Reading a Helical Binder Against RNA Pyrophosphohydrolase, Change by Change

The target is RNA pyrophosphohydrolase, an enzyme that trims phosphates from the 5' end of RNA; the chain used here may be one domain of it. Every structure and every effect on binding below is presumably a reasonable guess from computation, not a measured result.

Target sequence: MIDSDGFRPNVGIILANEAGQVLWARRINQEAWQFPQGGINDRETPEEALYRELNEEVGLEAGDVRILACTRGWLRYRLPQRLVRTHSQPLCIGQKQKWFLLRLMSDEARVRMDITSKPEFDGWRWVSYWYPLGQVVTFKREVYRRALKELAPRLLARD

The starting binder is a small helical protein of 93 residues.

Starting binder sequence: DIREELLQFLYLFFNSENSDSRDDVDRRLRRLFAKYSPHEIFRAFDRVFDSFAKDLKRAGISESDRQKVLLEYDRAFYFFMVRYDDDDDDFLQ

Predicted starting complex, target first:
Amino acid sequence: MIDSDGFRPNVGIILANEAGQVLWARRINQEAWQFPQGGINDRETPEEALYRELNEEVGLEAGDVRILACTRGWLRYRLPQRLVRTHSQPLCIGQKQKWFLLRLMSDEARVRMDITSKPEFDGWRWVSYWYPLGQVVTFKREVYRRALKELAPRLLARD
Amino acid sequence: DIREELLQFLYLFFNSENSDSRDDVDRRLRRLFAKYSPHEIFRAFDRVFDSFAKDLKRAGISESDRQKVLLEYDRAFYFFMVRYDDDDDDFLQ
């Protein structure tokens, strides 16, 4: 549901392996890579949306992961003007996201991007924790910076 | 040259295991902040990481050993990220 300021609620997924690398996914038929993300449906909590999106886009179930951290508030980005659907009611001008850092608890062979009939991604790879910050599309970069910085202690802090 | 100064910071960070060398790491990082914007430093980290990862692979370093080294690089970048001023608008320029 788009809020009164024009932002669609959304969750983002940072899935880490035991080596401290994170899952980086390629959008189907595009040269665009991103973290998995998806809208929060009406009456869903952010955690419910997380597990639904995790299953739909990454093929994993709640038992395959452990939540290490979640960002405390909403992180917002605005869409470039060319992507705003000016005829839509209510108008959506951007997204507001809660980000989850997950640990993969199962074999990585369980990751499947082809479970649904309309997959979002057609490939994935492990990358270092900060790599996505330099690669993501510009209008998402500030949200990625804030999310990665806030979540980093659970993976990168010594002790 | 920002690349050379960043490599010196990384060298000190990778070899830092005690509080004495931690002071040297902090001092080196403050020199970077004094000379370069956070955005410039971030771009330098990104470029150095890419080059370093490619060099490790080209040198035939095992995947396991490469992952360990690149995790330490991620920790060095975290050390930088927590010490710059979040109110600096230049970061993403």

In the modelled complex, the binder's third and fourth helices face the target. On helix 3, F42 rests against target L133 and G134, and F49 meets target S128. Helix 4 does more. Near its beginning, Q67 reaches target A19 and Q21, and E72 pairs its charge with target R158. In the middle, D74 hydrogen-bonds to the target backbone at Y129 and W130, while Y78 sits among W130, A152, P153, L156 and A157. Further along, M81, Y84 and D86 meet a positively charged patch that includes target R145 and K149. Each round below tries one or more changes on the best design so far, called the template. Try to guess each answer before reading on.

1. The first round makes one change, F77M. In the template, binder F77 lies on helix 4 against target W130. What is the binding outcome of F77M? An improvement, by prediction, and M77 joins the template. The methionine still rests on W130, while M81 nearby loses its packing on target K149. Methionine is nonpolar like phenylalanine but more flexible, which may help it settle against the tryptophan, though the contacts alone don't explain the gain.

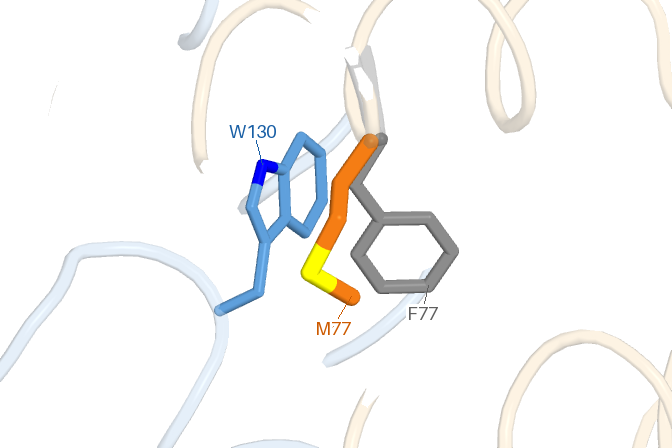
Close-up of F77M beside target W130, with the old side chain in gray, the new one in orange and the target's residues in blue. These views use one predicted model apiece and draw its polar contacts as dashes; the text goes by what most predictions agree on, which may be fewer bonds.

2. Next comes Y78V, one helical turn further on. Binder Y78 fills a site formed by target W130, A152, P153, L156 and A157. In the computational model, does Y78V tighten or loosen the complex with the target? It loosens the complex, and by a wide margin, so Y78 stays. The model can't place this variant dependably, so there are no new contacts to read. A likely reason is size: valine is much smaller than tyrosine and has no aromatic ring to spread over those neighbours.

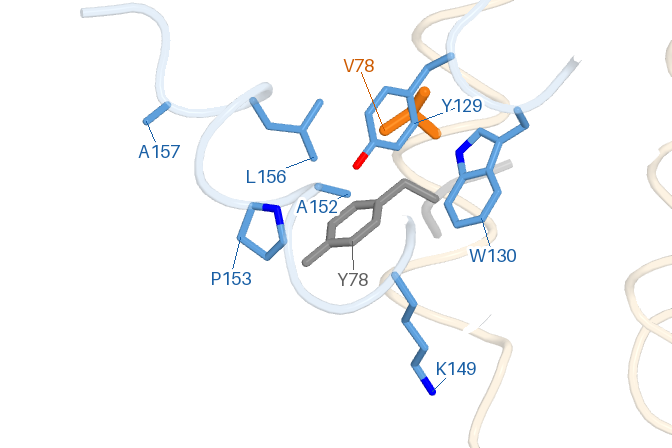
Close-up of Y78V, with target Y129, W130, K149, A152, P153, L156 and A157.

3. This round pairs F42Y on helix 3 with L92K near the binder's C-terminus. F42 packs on target L133 and G134, and L92 on target R141 and E142. How would you rate F42Y plus L92K for affinity: positive, negative or null? Negative, most likely, and strongly so; the template is kept. Y42 now leans on L133 and R145, and K92 has no lasting contact. H39, R43 and D46 pick up target contacts, but Q67, D74 and Y84 each lose one. Lysine brings a positive charge close to target R141, which may hurt, but the two changes can't be separated.

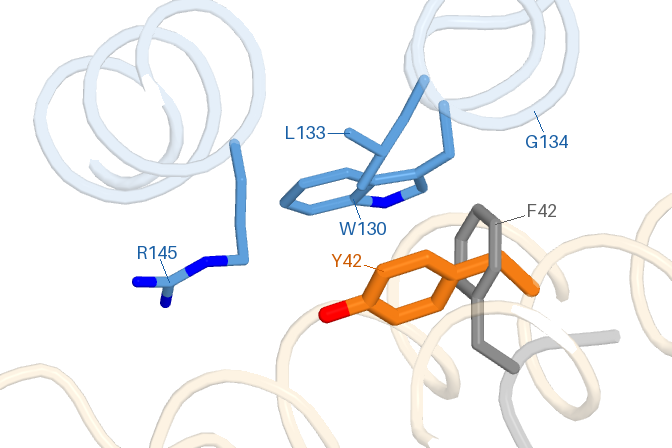
Close-up of F42Y, with target W130, L133, G134 and R145.

4. Now a single change, D74L. The side chain of binder D74 hydrogen-bonds to the backbone of target Y129, its own backbone bonds to W130, and it packs on Y129, W130 and L156. Would you expect D74L to loosen this binder's hold on the target? Yes, the predicted hold loosens greatly, and D74 remains. L74 packs on G20, Y129 and L156 and keeps the backbone bond to W130, but the whole binder shifts. Q67 loses its hold on target Q21, while H39 and R43 gain packing. Leucine's side chain can't hydrogen-bond, so the link to Y129 is gone, and the added greasy contact apparently doesn't make up for it.

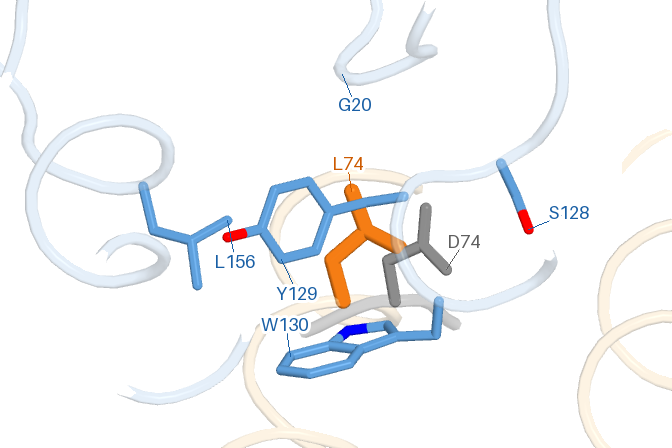
Close-up of D74L, with target G20, S128, Y129, W130 and L156.

5. Four changes arrive together on helix 4: Q67H, L71F, Y78I and V82D. Q67 packs on target A19 and Q21 and hydrogen-bonds to Q21. L71 only grazes A19, G20 and L156, Y78 fills its site around W130, and V82 lightly meets K149. Does this set give the binder better affinity for the target than the template has? No, much poorer affinity is predicted, and none of the four is adopted. No reliable placement emerges, so the contacts can't say which change matters most. Isoleucine, like the valine of round 2, lacks tyrosine's ring, which may be part of the trouble.

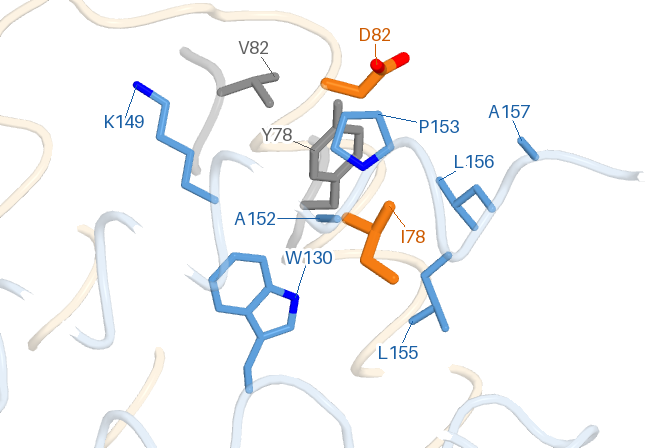
Close-up of Y78I and V82D, with target W130, K149, A152, P153, L155, L156 and A157.

6. Position 74 returns with D74V, alone. The aspartate still has its side-chain bond to the backbone of Y129 and its packing on Y129, W130 and L156. We would like to know whether the D74V variant should be considered a downgrade from the template. Yes, a downgrade in the model, clear though not among the largest, so the aspartate stays. V74 packs on Y129, L155 and L156 and keeps the backbone bond to W130. Again the binder shifts and Q67 lets go of target Q21, although D46, L70 and Y78 gain contacts. Valine, like leucine, can't replace the lost side-chain hydrogen bond, which probably matters here.

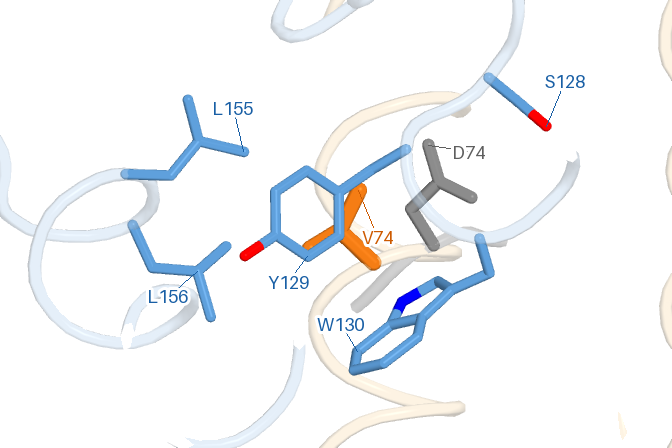
Close-up of D74V, with target S128, Y129, W130, L155 and L156.

7. This round joins Q67D at the start of helix 4 with Y84W near its end. Q67 packs on target A19 and Q21 and bonds to Q21; Y84 packs on R145, and its backbone bonds to K149. What is the binding outcome of Q67D plus Y84W? An improvement, according to the model, and both changes enter the template. D67 rests on A19, and W84 still packs on R145. Binder D85 now forms salt bridges with target R145 and K149, while D86 gives up its own with R145. The new charge pairing is a plausible source of the gain, but neither change can claim it alone.

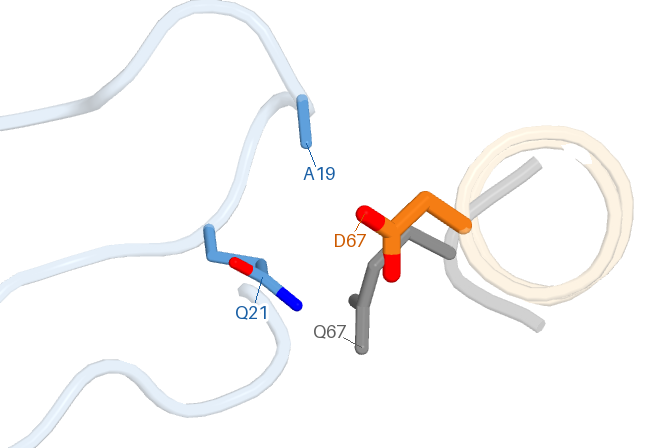
Close-up of Q67D, with target A19 and Q21.

8. Here R75Y is combined with F91R. The side chain of binder R75 hydrogen-bonds to the backbone of target L156 and packs on it, though its positive charge lies close to that of target R158. F91 has no lasting contact in the current template. In the computational model, does this pair tighten or loosen the complex? It loosens the complex severely, so R75 and F91 both stay. Neither new residue can be placed with any assurance. One possible reason is that F91R adds positive charge near a target surface already rich in it, but the blame can't be divided.

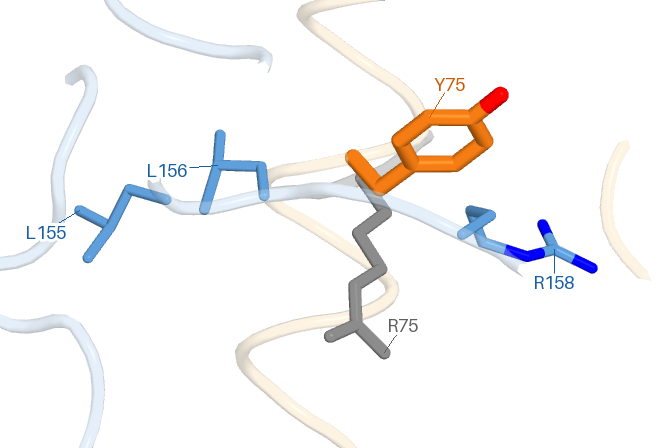
Close-up of R75Y, with target L155, L156 and R158.

9. Two acidic residues change together, E72D and D88Q. Binder E72 forms a salt bridge with target R158. D88 forms one with R145 but also sits near the like charge of target E142. How would you rate E72D plus D88Q for affinity: positive, negative or null? Null, most likely, and the template stands. D72 keeps the salt bridge with R158, Q88 touches nothing steadily, and D85 loses its packing on K149. Aspartate carries the same charge as glutamate, which fits the bridge surviving. Losing D88's attraction to R145 may be offset by losing its repulsion from E142.

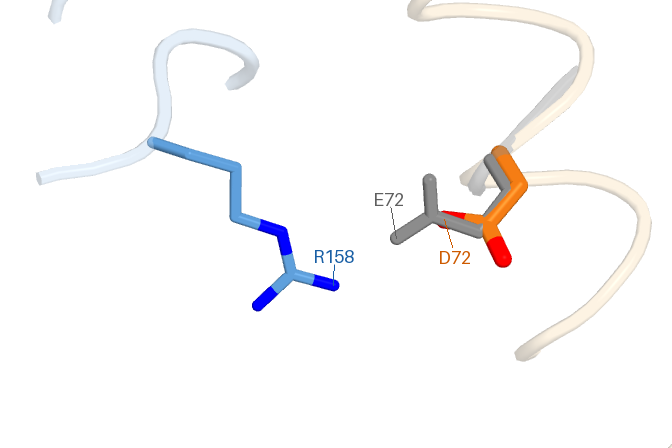
Close-up of E72D, with target R158.

10. D74M now comes with D88Y. D74 bonds to the backbones of target Y129 and W130 and packs on W130 and L156, while D88 is still paired with R145. Would you expect D74M plus D88Y to loosen this binder's hold on the target? Yes, the modelled hold loosens drastically, and both aspartates stay. The new side chains have no trustworthy position. Methionine can't supply the side-chain hydrogen bond that aspartate makes to Y129, a likely contributor, though D88Y may share the responsibility.

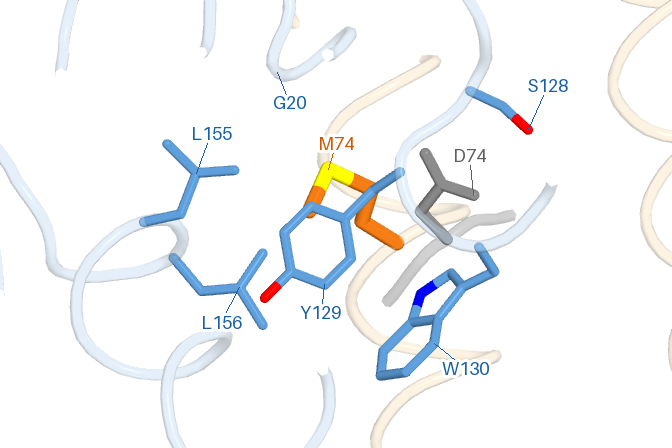
Close-up of D74M, with target G20, S128, Y129, W130, L155 and L156.

11. Four changes come at once: L32M on helix 2, and H39W, E40Q and F49Q on helix 3. Only F49 has a steady partner beforehand, target S128. Does this set give the binder better affinity for the target than the template has? Yes, better affinity is predicted, and all four changes are carried forward. W39 now packs on target L133 and R141, M32 and Q40 remain without contacts, and Q49 just brushes S128. Y78 loses A157, and D85 loses its packing on K149. Tryptophan's broad aromatic surface suits both a leucine and an arginine side chain, so H39W is the likeliest contributor, but no variant tests it alone.

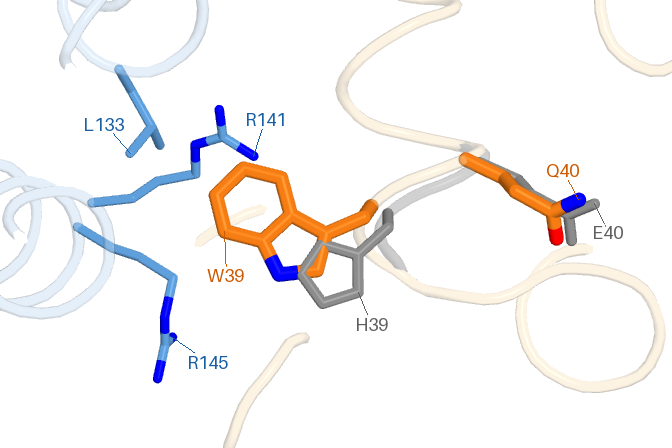
Close-up of H39W and E40Q, with target L133, R141 and R145.

12. The pair here is R43G on helix 3 and D90S near the end of helix 4. Neither residue has a steady contact with the target. Should the R43G plus D90S variant be considered a downgrade from the template? No, essentially a lateral move in the prediction, and the template is unchanged. G43 and S90 are as remote from the target as the residues they replace. That probably explains the flat result: the changes remove charges that weren't engaged.

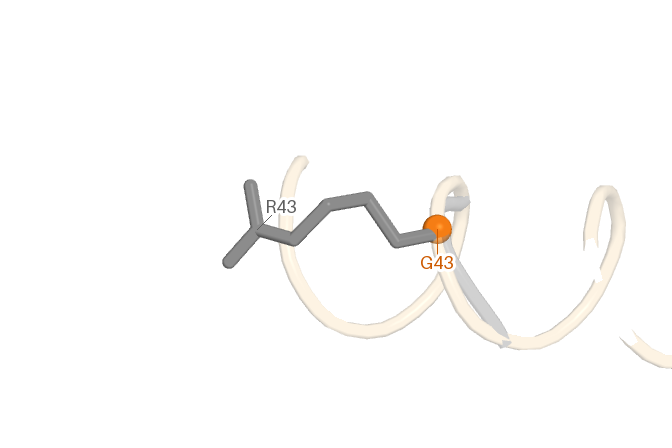
Close-up of R43G, with no target residue near enough to be drawn.

13. Helix 4 takes four changes: D74E, R75F, Y78A and D85V. D74 holds the backbones of Y129 and W130, R75 bonds to the backbone of L156, Y78 packs on W130, A152, P153 and L156, and D85 forms salt bridges with R145 and K149. What is the binding outcome of this set? A reduction, and a very large one by prediction, so all four original residues stay. The model finds no dependable arrangement for the new ones. Alanine gives up nearly all of tyrosine's bulk, and valine can't form salt bridges; either could contribute, but the round can't rank them.

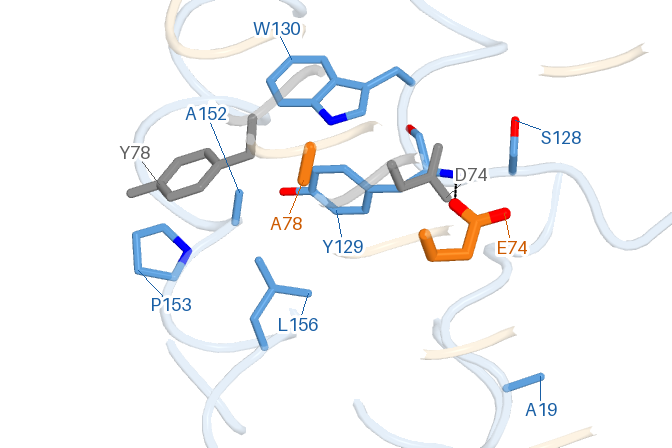
Close-up of D74E and Y78A, with target A19, S128, Y129, W130, A152, P153 and L156.

14. This time W39K joins Y78H. W39 packs on target L133 and R141, and Y78 on W130, A152, P153 and L156. In the computational model, does W39K plus Y78H tighten or loosen the complex? It loosens the complex, plainly if not extremely, and the template keeps W39 and Y78. K39 has no steady contact. H78 hydrogen-bonds to W130 and to the backbone of A157, yet no longer packs on A152 or P153. The binder shifts, D67 loses A19 and Q21, and D74 loses its backbone bond to W130. A positive lysine is a poor stand-in for tryptophan beside R141, which may explain part of the loss.

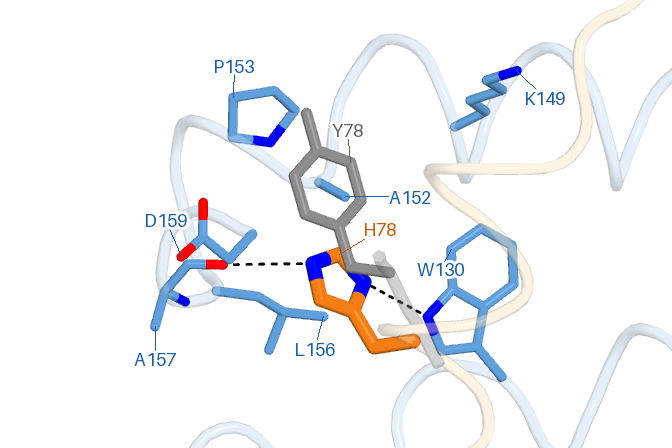
Close-up of Y78H, with target W130, K149, A152, P153, L156, A157 and D159.

15. A53G on helix 3 is paired with D88E on helix 4. In the current template neither A53 nor D88 has a steady target contact. How would you rate A53G plus D88E for affinity: positive, negative or null? Null, most likely, so the template carries on as it is. G53 and E88 also make no steady contact. Glutamate keeps aspartate's negative charge, and A53 has no partner to lose, which is consistent with so little happening.

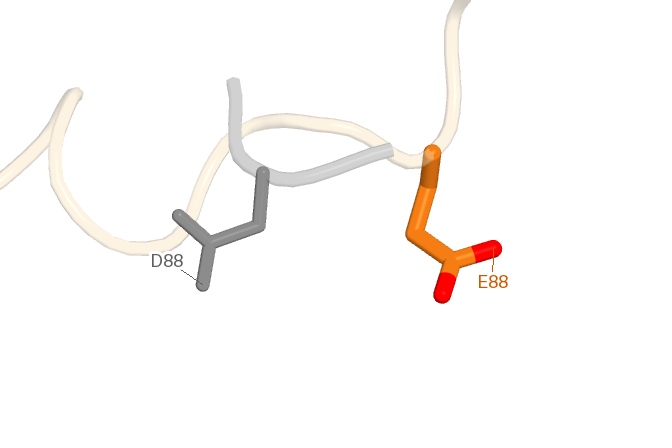
Close-up of D88E, with the old binder laid onto the new pose and no target residue near enough to be drawn.

16. F42M and D74H are tried together. F42 packs on target W130, L133 and G134; D74 bonds to the backbones of Y129 and W130 and packs on W130 and L156. Would you expect F42M plus D74H to loosen this binder's hold on the target? Yes, it loosens very markedly in the model, and F42 and D74 are retained. M42 only skims L133. H74 still packs on W130, but both hydrogen bonds are gone, as is D67's bond to Q21. Y78 and D85 gain packing on K149. The lost hydrogen bonds and the thinner contact at position 42 both look costly, and the round doesn't separate them.

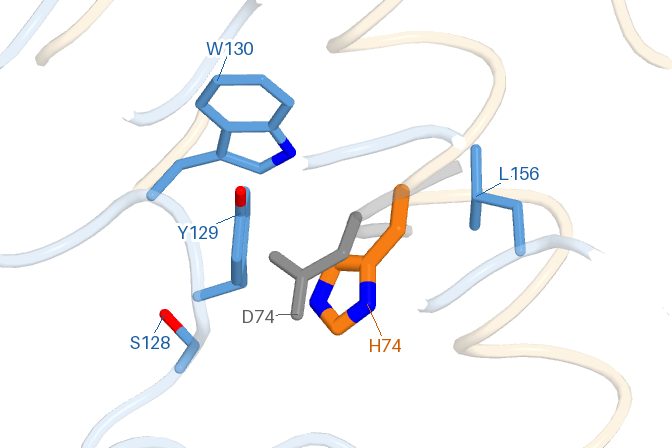
Close-up of D74H, with target S128, Y129, W130 and L156.

17. The last round is V48L alone, on helix 3, where V48 has no steady contact with the target. Does V48L give this binder better affinity for the target than the template has? No, about equal affinity is expected, and V48 stays. L48 makes no steady contact either. Swapping one nonpolar side chain for a slightly larger one away from the interface gives the model little to respond to.

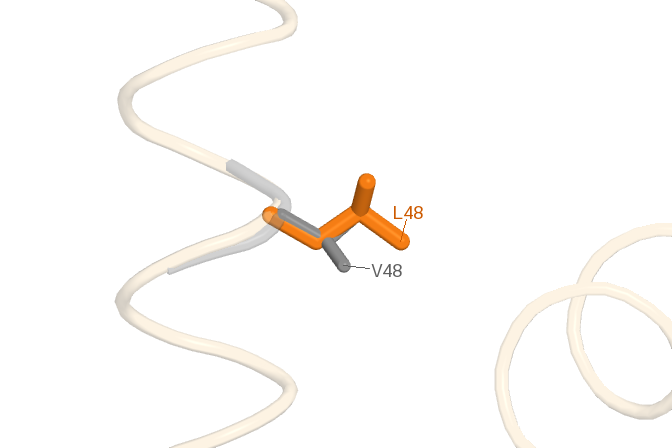
Close-up of V48L, with no target residue near enough to be drawn.

The overall best is therefore the template set in round 11, carrying F77M, Q67D, Y84W, L32M, H39W, E40Q and F49Q. It is predicted to bind far better than the starting design.

Final binder sequence: DIREELLQFLYLFFNSENSDSRDDVDRRLRRMFAKYSPWQIFRAFDRVQDSFAKDLKRAGISESDRDKVLLEYDRAMYFFMVRWDDDDDDFLQ

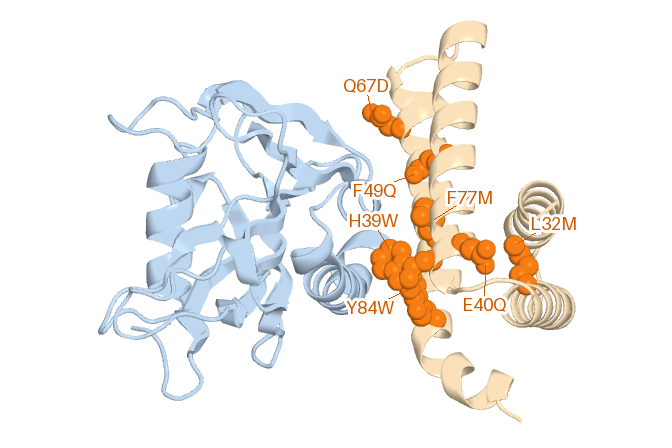
The whole final complex, with the target in pale blue, the binder in pale orange and the side chains that differ from the start as orange spheres.

What does this target want from a binder? The predictions favor a helix whose centre offers a large aromatic residue and an aspartate. At position 78, tyrosine packs on target W130, A152, P153 and L156. Valine alone was strongly unfavorable there, and isoleucine, alanine and histidine all appeared in losing combinations. At position 74, aspartate bonds to the backbones of Y129 and W130. Leucine and valine each failed alone, while methionine, glutamate and histidine failed in company, so a greasy side chain is best avoided and the other substitutes look doubtful.

Around that centre, a flexible nonpolar residue suits position 77 against W130, the one gain that came from a single change. Phenylalanine at 42 is worth keeping against W130, L133 and G134, since tyrosine and methionine there appeared only in losing pairs. A broad aromatic at 39 seems to suit L133 and R141, and lysine there looks unwise, though both hints come from combined changes.

Toward target R145 and K149, the predictions favor negative charge, carried by D85 in the final design, with W84 packing on R145. D67 near A19 and Q21 arrived in the same winning pair as W84, so credit is shared. R75, bonded to the backbone of L156, is also best kept, since both aromatic replacements fell in losing sets.

Finally, changes at 43, 48, 53 and 90, away from the target, made no meaningful predicted difference. Position 88 tolerated glutamine and glutamate, each beside another change. Effort is better spent where the binder actually meets the target.